Client: A tryptophan, lying in a strand, marks this site on a cytochrome P450 family flavone synthase from the NPAAA clade.

The target is: MAIATKATDTTAISVEWAISELFNNPRVLKKAQEEVDIVTRKERLVCEEDGPNLPYIHAIIKETMRLHPPIPMIMRKGMEDCVVDGNMILKGSMVCVNIWAMARDPKIWENPLEFRPERFLENKDIDMKGHQFELLPFGSGRRGCPGMPLALRQLPTVIGALVQCFEWKMLDSECKILDQGKKIDMDERPGLTAPRANDLICIPVARLNPLTFLQL

The starting 94-residue minibinder is: MFKIKVHQIKSAKELKKAIEKMIKAIEENKSGNIIKIDVPFPIKDDDDDNYLTEEELEKLLEKAKDLMKKGDSNSESLGLFIFVLLKIYKAFVQ

Modelled complex:
Amino acid sequence: MAIATKATDTTAISVEWAISELFNNPRVLKKAQEEVDIVTRKERLVCEEDGPNLPYIHAIIKETMRLHPPIPMIMRKGMEDCVVDGNMILKGSMVCVNIWAMARDPKIWENPLEFRPERFLENKDIDMKGHQFELLPFGSGRRGCPGMPLALRQLPTVIGALVQCFEWKMLDSECKILDQGKKIDMDERPGLTAPRANDLICIPVARLNPLTFLQL
Amino acid sequence: MFKIKVHQIKSAKELKKAIEKMIKAIEENKSGNIIKIDVPFPIKDDDDDNYLTEEELEKLLEKAKDLMKKGDSNSESLGLFIFVLLKIYKAFVQ
Repeated sequence: MAIATKATDTTAISVEWAISELFNNPRVLKKAQEEVDIVTRKERLVCEEDGPNLPYIHAIIKETMRLHPPIPMIMRKGMEDCVVDGNMILKGSMVCVNIWAMARDPKIWENPLEFRPERFLENKDIDMKGHQFELLPFGSGRRGCPGMPLALRQLPTVIGALVQCFEWKMLDSECKILDQGKKIDMDERPGLTAPRANDLICIPVARLNPLTFLQL
Repeated sequence: MFKIKVHQIKSAKELKKAIEKMIKAIEENKSGNIIKIDVPFPIKDDDDDNYLTEEELEKLLEKAKDLMKKGDSNSESLGLFIFVLLKIYKAFVQ
């Protein structure tokens, strides 16, 4: 139950952050919509089988998880002695890895606070750098981030459907539609998963003819 | 116009209740409602209350389709939103 709950919680949190980032980055939203429209030919709802043909949606998810990691701090026990940045870490030590802080380090990421999914499509060196961070010696279960494979499989379809079907209008705390060009707040609640501090309140407006999905 | 509060939904029972609330609100011509966004879960456990029956799912899908056909913007958008949520739910449960 606990693991399934965290996977469910992190999926919902990741969808909320992705929608928030897309609202604040209309260039990215438009590219995501164009990708899904090409894949579906505007004739059907996006489905799980479309996932391999949605590289920009996948890049959006990676960028969302970079800036808003589902688990922002990881604790691991070292399986062997090692040296990290000149410091000896003994076997059996508990090591805290602040993934949230790493994502914001300009020594690691060019313009780290920019929401720019293109970075995951353009630069294999970024992938190698991220690979090194993910390969910190965790012992057994190197692929063992519970819930990550499930989230990666399901999120492209969820995000794809939401951007395919809707233009999203965001509301302020007084339930008024935000003016064009205004951005929603990106404040985080402190905690293990770092969800949005303020609930996302939005109006889904159909961007396509809903009857398209009812045709044979 | 319907307003959706993005929030976490923890079970199929909560998803059903949220959808029924949305349908009831639009049938009563209420506006300004805040509706939680459901993120469907594959909740696998021994409690049958965590799954929609095939009958419940089809009934909700038909209601969503009826809204999608009404021709006014609010009903079409809400109907489409409910339809998408139910399609996501089906993908998670299989």

How do they meet?

Consultant: Every structure and binding verdict here is computed from a model, not measured. The binder's first strand pairs with target Leu200 and Cys202, while its third helix lies against target Val158, Phe166 and that tryptophan, Trp168.

Client: Take the binder replacements histidine 7 to lysine, aspartate 46 to lysine and isoleucine 88 to leucine.

Consultant: Predicted binding is improved, making this mutant the running best. Leu88 touches target Val158 as isoleucine did, and positions 7 and 46 make no steady contact before or after, so contacts leave the gain unexplained.

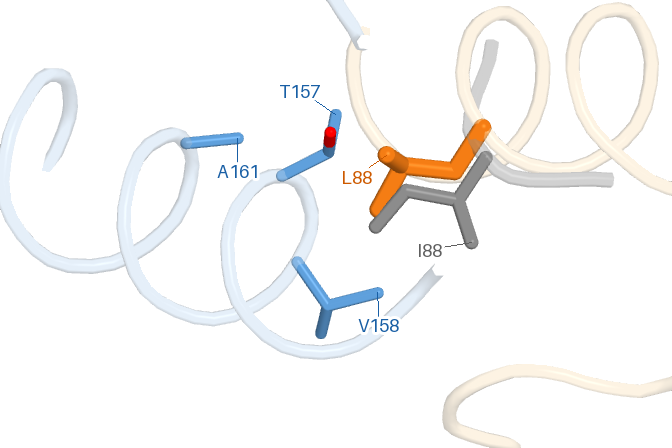
Isoleucine 88 to leucine near target Thr157, Val158 and Ala161, with the old side chain gray, the new orange and target residues blue. These views use one predicted model apiece and draw its polar contacts as dashes; some don't hold up in repeat predictions, and the text doesn't count them.

Client: On that design, isoleucine 4 to leucine, methionine 68 to glutamate, glutamate 76 to aspartate and lysine 87 to valine?

Consultant: The predicted effect is strongly negative. The binder shifts, and position 4's backbone hydrogen bond moves from target Cys202 to Leu200, suggesting slipped strand pairing. Glu68 trades methionine's contacts with target Pro210 and Leu214 for Leu211.

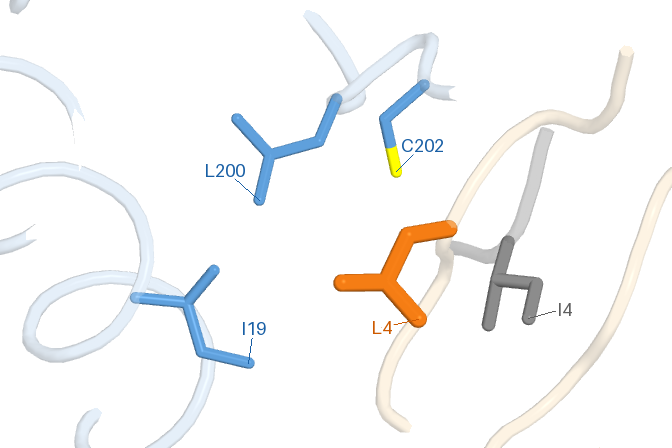
Isoleucine 4 to leucine near target Ile19, Leu200 and Cys202, with the old binder overlaid on the new pose.

Client: What about lysine 36 to glutamate, leucine 80 to alanine, valine 84 to threonine and lysine 87 to arginine?

Consultant: This mutant underperforms in silico. Binder Leu80 nestled against target Cys165, Phe166, Ala206, Pro210 and Phe213; alanine only grazes that nonpolar patch, probably being too small. Thr84 keeps valine's partners.

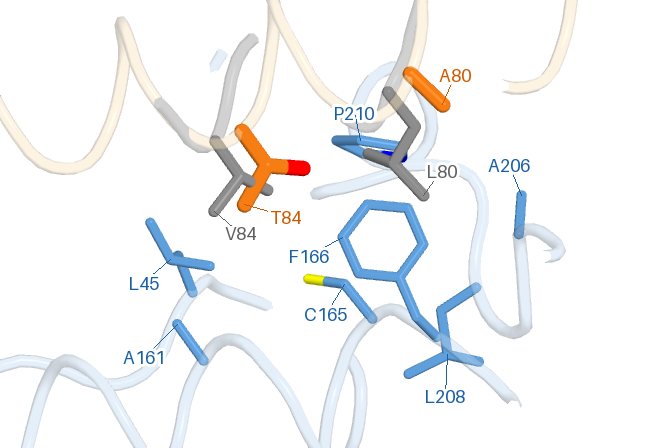
Leucine 80 to alanine and valine 84 to threonine near target Cys165, Phe166 and Pro210.

Client: Phenylalanine 41 to tryptophan, serine 77 to alanine, leucine 80 to tyrosine and phenylalanine 92 to asparagine?

Consultant: The combination is computed to be highly unfavorable. Tyr80 keeps leucine's partners, but Ala77 lacks the hydroxyl that hydrogen-bonded to target Ala206's backbone. Asn92 bonds to target Gln154 while losing Thr157.

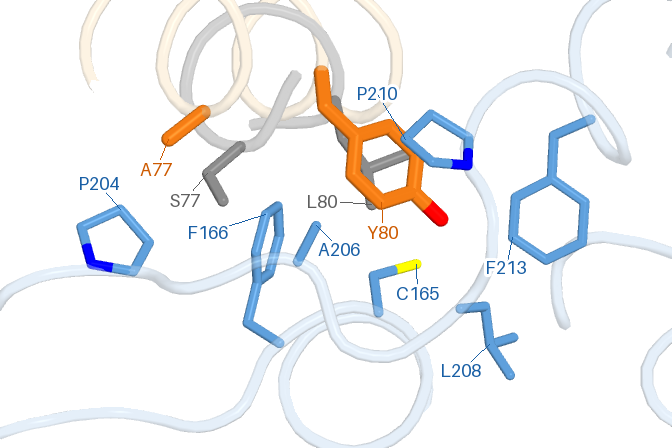
Leucine 80 to tyrosine and serine 77 to alanine near target Phe166, Pro204 and Ala206.

Client: And glutamine 8 to alanine, proline 42 to isoleucine, lysine 44 to arginine and phenylalanine 92 to isoleucine?

Consultant: Predicted binding is essentially unchanged, so the running best stays. Ala8 loses a hydrogen bond to target Thr8. Ile92 keeps target Gln154 and drops Thr157, which binder Leu88 picks up, perhaps compensating.

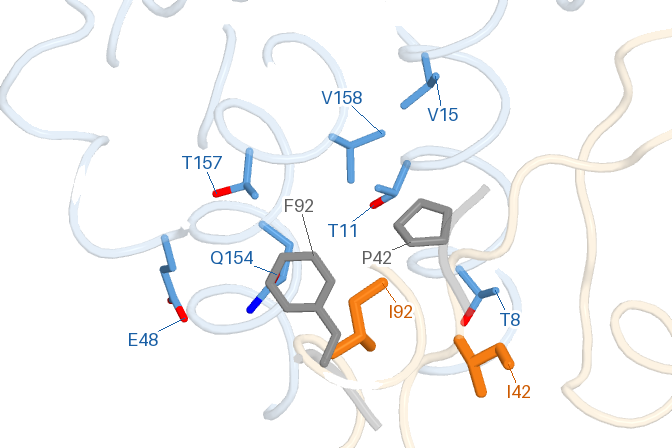
Phenylalanine 92 to isoleucine and proline 42 to isoleucine near target Thr8, Gln154 and Thr157.

Client: How about proline 42 to alanine, serine 77 to threonine and phenylalanine 81 to methionine?

Consultant: Predicted binding is reduced. On the third helix, Thr77 has a hydroxyl but misses serine's bond to target Ala206, and Met81 loses the ring's contact with target Trp168. Either could matter.

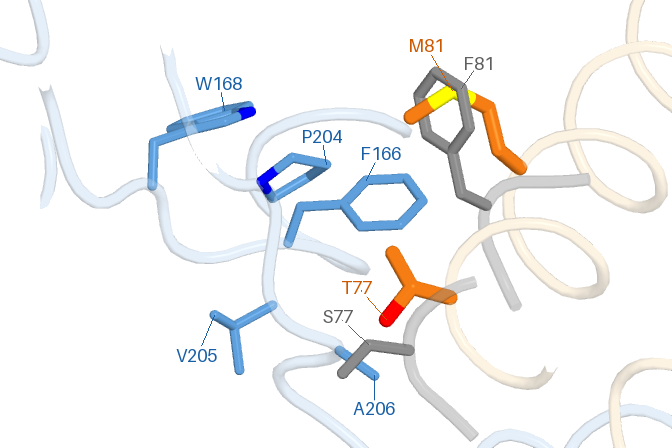
Serine 77 to threonine and phenylalanine 81 to methionine near target Phe166, Trp168 and Ala206.

Client: Isoleucine 4 to glutamine, phenylalanine 41 to leucine, glutamate 76 to methionine and phenylalanine 81 to valine?

Consultant: The predicted effect is negative. The pose moves, polar Gln4 gives up target Cys202 and Pro204, and binder Val6 loses its backbone bond to target Leu200. Weakened strand pairing may outweigh the contacts that Leu41 and Met76 add.

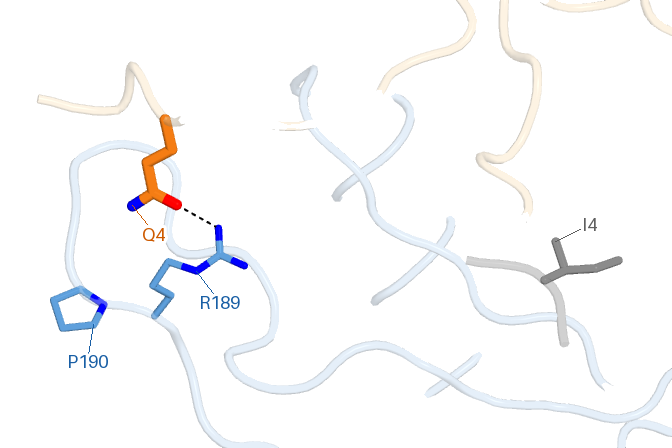
Isoleucine 4 to glutamine with target Arg189 and Pro190, the old binder overlaid on the new pose.

Client: Lysine 3 to isoleucine, lysine 36 to arginine and glutamate 76 to arginine?

Consultant: Predicted binding stays about level, and nothing is carried forward. Ile3 keeps target Leu171, exchanging Cys175 and Ile201 for Ile203. Positions 36 and 76 hardly reach the target either way, which may explain the tolerance.

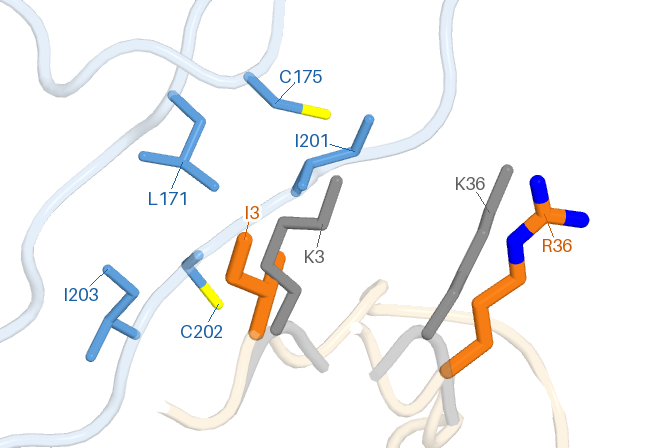
Lysine 3 to isoleucine and lysine 36 to arginine near target Leu171, Ile201 and Ile203.

Client: What of isoleucine 4 to valine, valine 6 to phenylalanine, serine 31 to lysine and lysine 65 to glutamate?

Consultant: This mutant outperforms in silico and becomes the running best. Binder Val6 touched target Glu16 and bonded to Leu200's backbone. Phe6 loses that bond but spreads across target Val15, Glu16, Ile19, Trp168, Leu200 and Cys202, while Val4 preserves the pairing with Cys202. Filling this mostly hydrophobic pocket plausibly helps, though the replacement is not isolated.

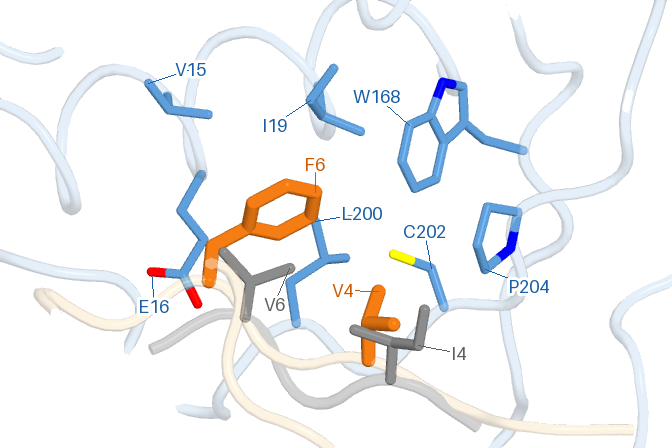
Valine 6 to phenylalanine and isoleucine 4 to valine near target Ile19, Trp168 and Cys202.

Client: From there, isoleucine 34 to arginine, phenylalanine 83 to aspartate and phenylalanine 92 to isoleucine?

Consultant: Predicted binding is sharply reduced. The binder moves, Asp83 loses target Phe213, and Ile92 loses all steady contact. Isoleucine there was tolerated earlier, so the new charges are likelier causes.

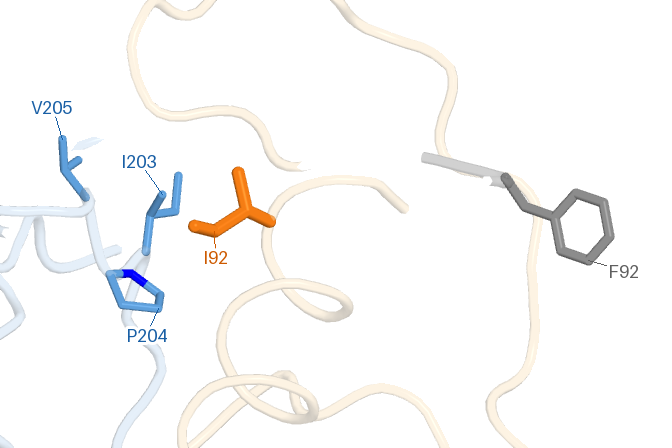
Phenylalanine 92 to isoleucine with target Ile203, Pro204 and Val205, the old binder overlaid on the new pose.

Client: Valine 4 to tryptophan, phenylalanine 6 to tyrosine, lysine 7 to glutamate and phenylalanine 81 to valine?

Consultant: It underperforms badly in silico. Trp4 retains its backbone bond, but the pose shifts and Tyr6 loses target Ile19, Trp168 and Cys202. Its hydroxyl may suit that pocket poorly.

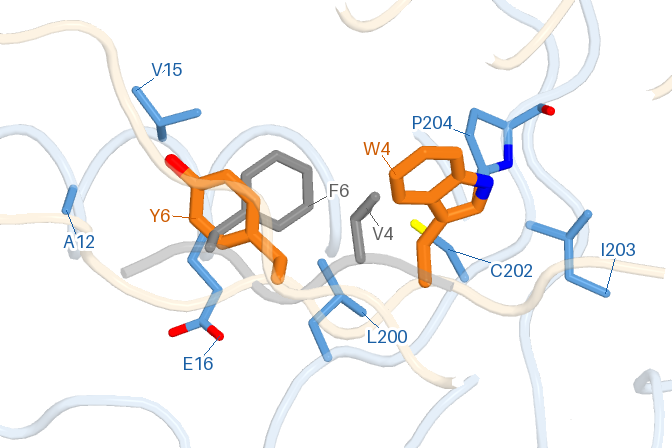
Phenylalanine 6 to tyrosine and valine 4 to tryptophan near target Val15, Glu16 and Cys202.

Client: Leucine 80 to tyrosine, lysine 87 to leucine and phenylalanine 92 to glutamine?

Consultant: The predicted effect is heavily negative. Tyr80 gains hydrogen bonds to the backbone of target Cys165 and Leu208 but loses Phe213, and Gln92 only brushes target Gln154. Binder Val4's pairing slips from target Cys202 to Leu200, a possible cost.

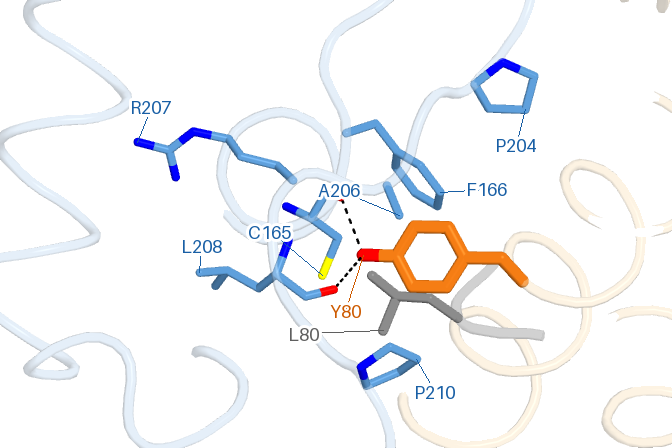
Leucine 80 to tyrosine near target Cys165, Phe166 and Leu208.

Client: Valine 39 to alanine, glutamate 76 to leucine, phenylalanine 81 to histidine and leucine 88 to aspartate?

Consultant: This mutant is computed to be very unfavorable, and no reliable pose emerges, so its contacts are unknown. Binder Phe81 lay against target Phe166 and Pro204, and Leu88 against target Thr157 and Val158; polar substitutes may be costly to bury.

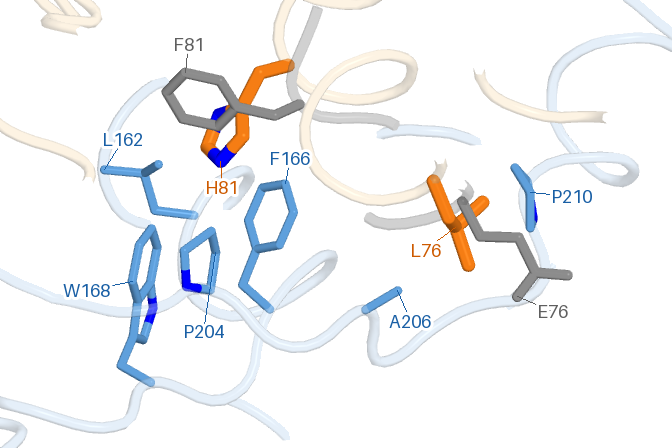
Phenylalanine 81 to histidine and glutamate 76 to leucine with target Phe166, Pro204 and Pro210.

Client: Phenylalanine 6 to asparagine, glutamine 8 to aspartate, leucine 80 to isoleucine and phenylalanine 81 to tyrosine?

Consultant: Predicted binding is greatly reduced. In a shifted pose, Asn6 abandons most of the pocket and Asp8 sits near the like-charged target Asp9. Ile80 loses target Phe213, and Tyr81 loses target Pro204.

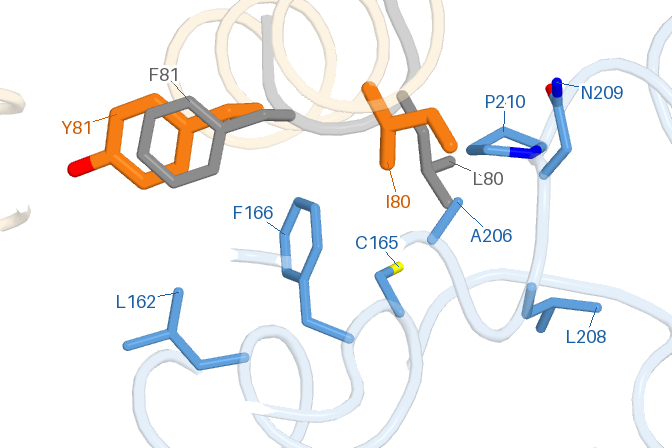
Leucine 80 to isoleucine and phenylalanine 81 to tyrosine near target Cys165, Phe166 and Pro210.

Client: Lysine 3 to arginine, phenylalanine 6 to tyrosine, phenylalanine 81 to leucine and phenylalanine 92 to methionine?

Consultant: The set is computed to be unfavorable. The binder shifts and Tyr6 again leaves target Ile19 and Trp168, hydrogen-bonding to target Ala12's backbone instead. Arg3, Leu81 and Met92 also shed contacts.

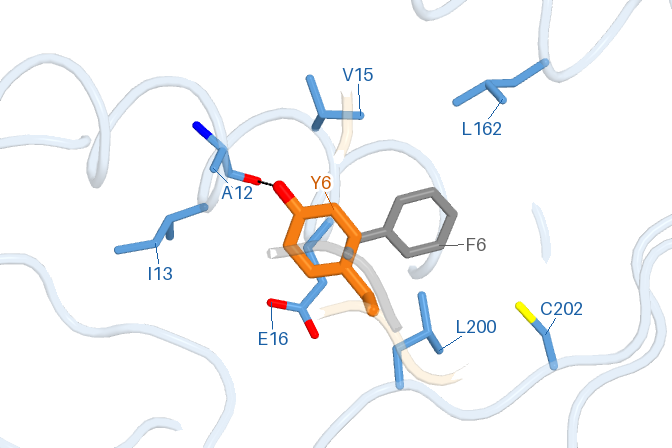
Phenylalanine 6 to tyrosine near target Ala12, Glu16 and Leu200.

Client: Phenylalanine 2 to leucine, lysine 69 to tyrosine, leucine 80 to phenylalanine and phenylalanine 92 to leucine?

Consultant: It falls far short in silico. Leu2 loses target Pro204 and Leu92 exchanges target Val158 for Glu48, yet Phe80 keeps all of leucine's partners. The contacts do not account for so large a drop.

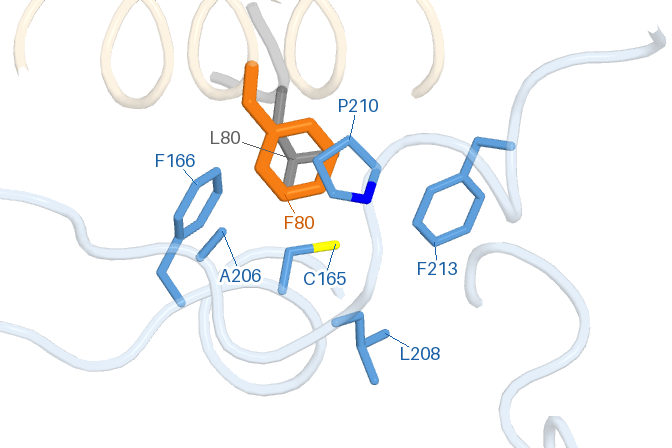
Leucine 80 to phenylalanine near target Cys165, Phe166 and Phe213.

Client: Phenylalanine 2 to methionine, valine 4 to alanine and phenylalanine 92 to lysine?

Consultant: The predicted effect is negative. Ala4 keeps its backbone bond but loses target Pro204, which Met2 only skims, and Lys92 retains just target Gln154. Thinner nonpolar packing is a plausible reason.

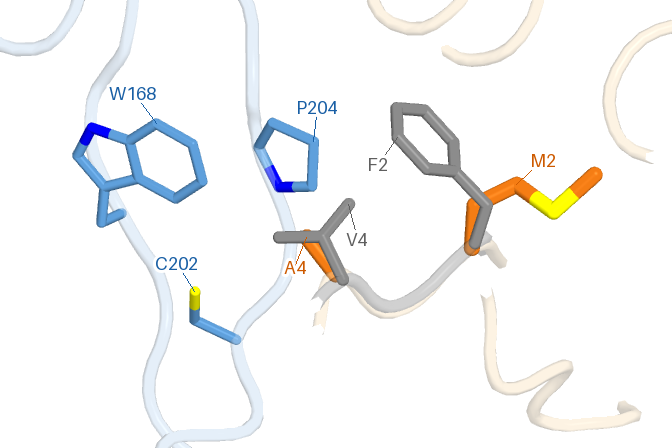
Valine 4 to alanine and phenylalanine 2 to methionine near target Trp168, Cys202 and Pro204.

Client: Which design is best overall?

Consultant: The one carrying Val4, Phe6, Lys7, Lys31, Lys46, Glu65 and Leu88, with predicted binding improved over the start and a confidently modelled interface.

Its sequence is: MFKVKFKQIKSAKELKKAIEKMIKAIEENKKGNIIKIDVPFPIKDKDDDNYLTEEELEKLLEKAEDLMKKGDSNSESLGLFIFVLLKLYKAFVQ

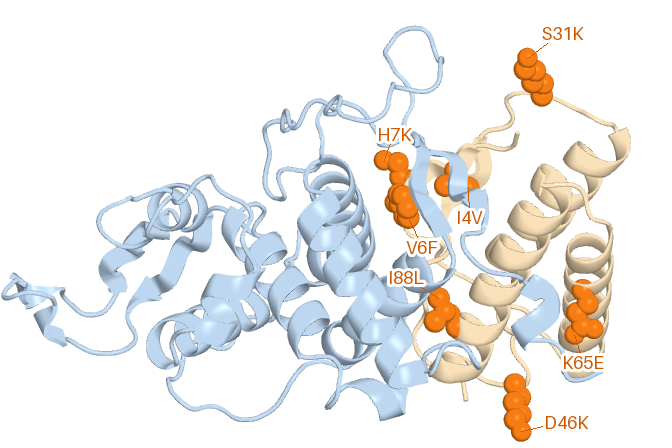
The final complex, with target pale blue, binder pale orange and side chains that differ from the start as orange spheres.

Client: What does this target want from a binder?

Consultant: The predictions favor a strand paired with target Cys202, carrying a beta-branched hydrophobic residue at binder position 4 and phenylalanine at 6, reaching target Ile19 and Trp168. On the third helix they favor Ser77 bonding to target Ala206, Leu80 and Phe81 over target Phe166, Phe83 against target Phe213, and nonpolar side chains at 88 and 92. They disfavor polar groups at 4, 6, 81, 83 and 88, shrinking or enlarging Leu80, and slipped strand pairing. Because replacements always come in groups, each preference remains an inference.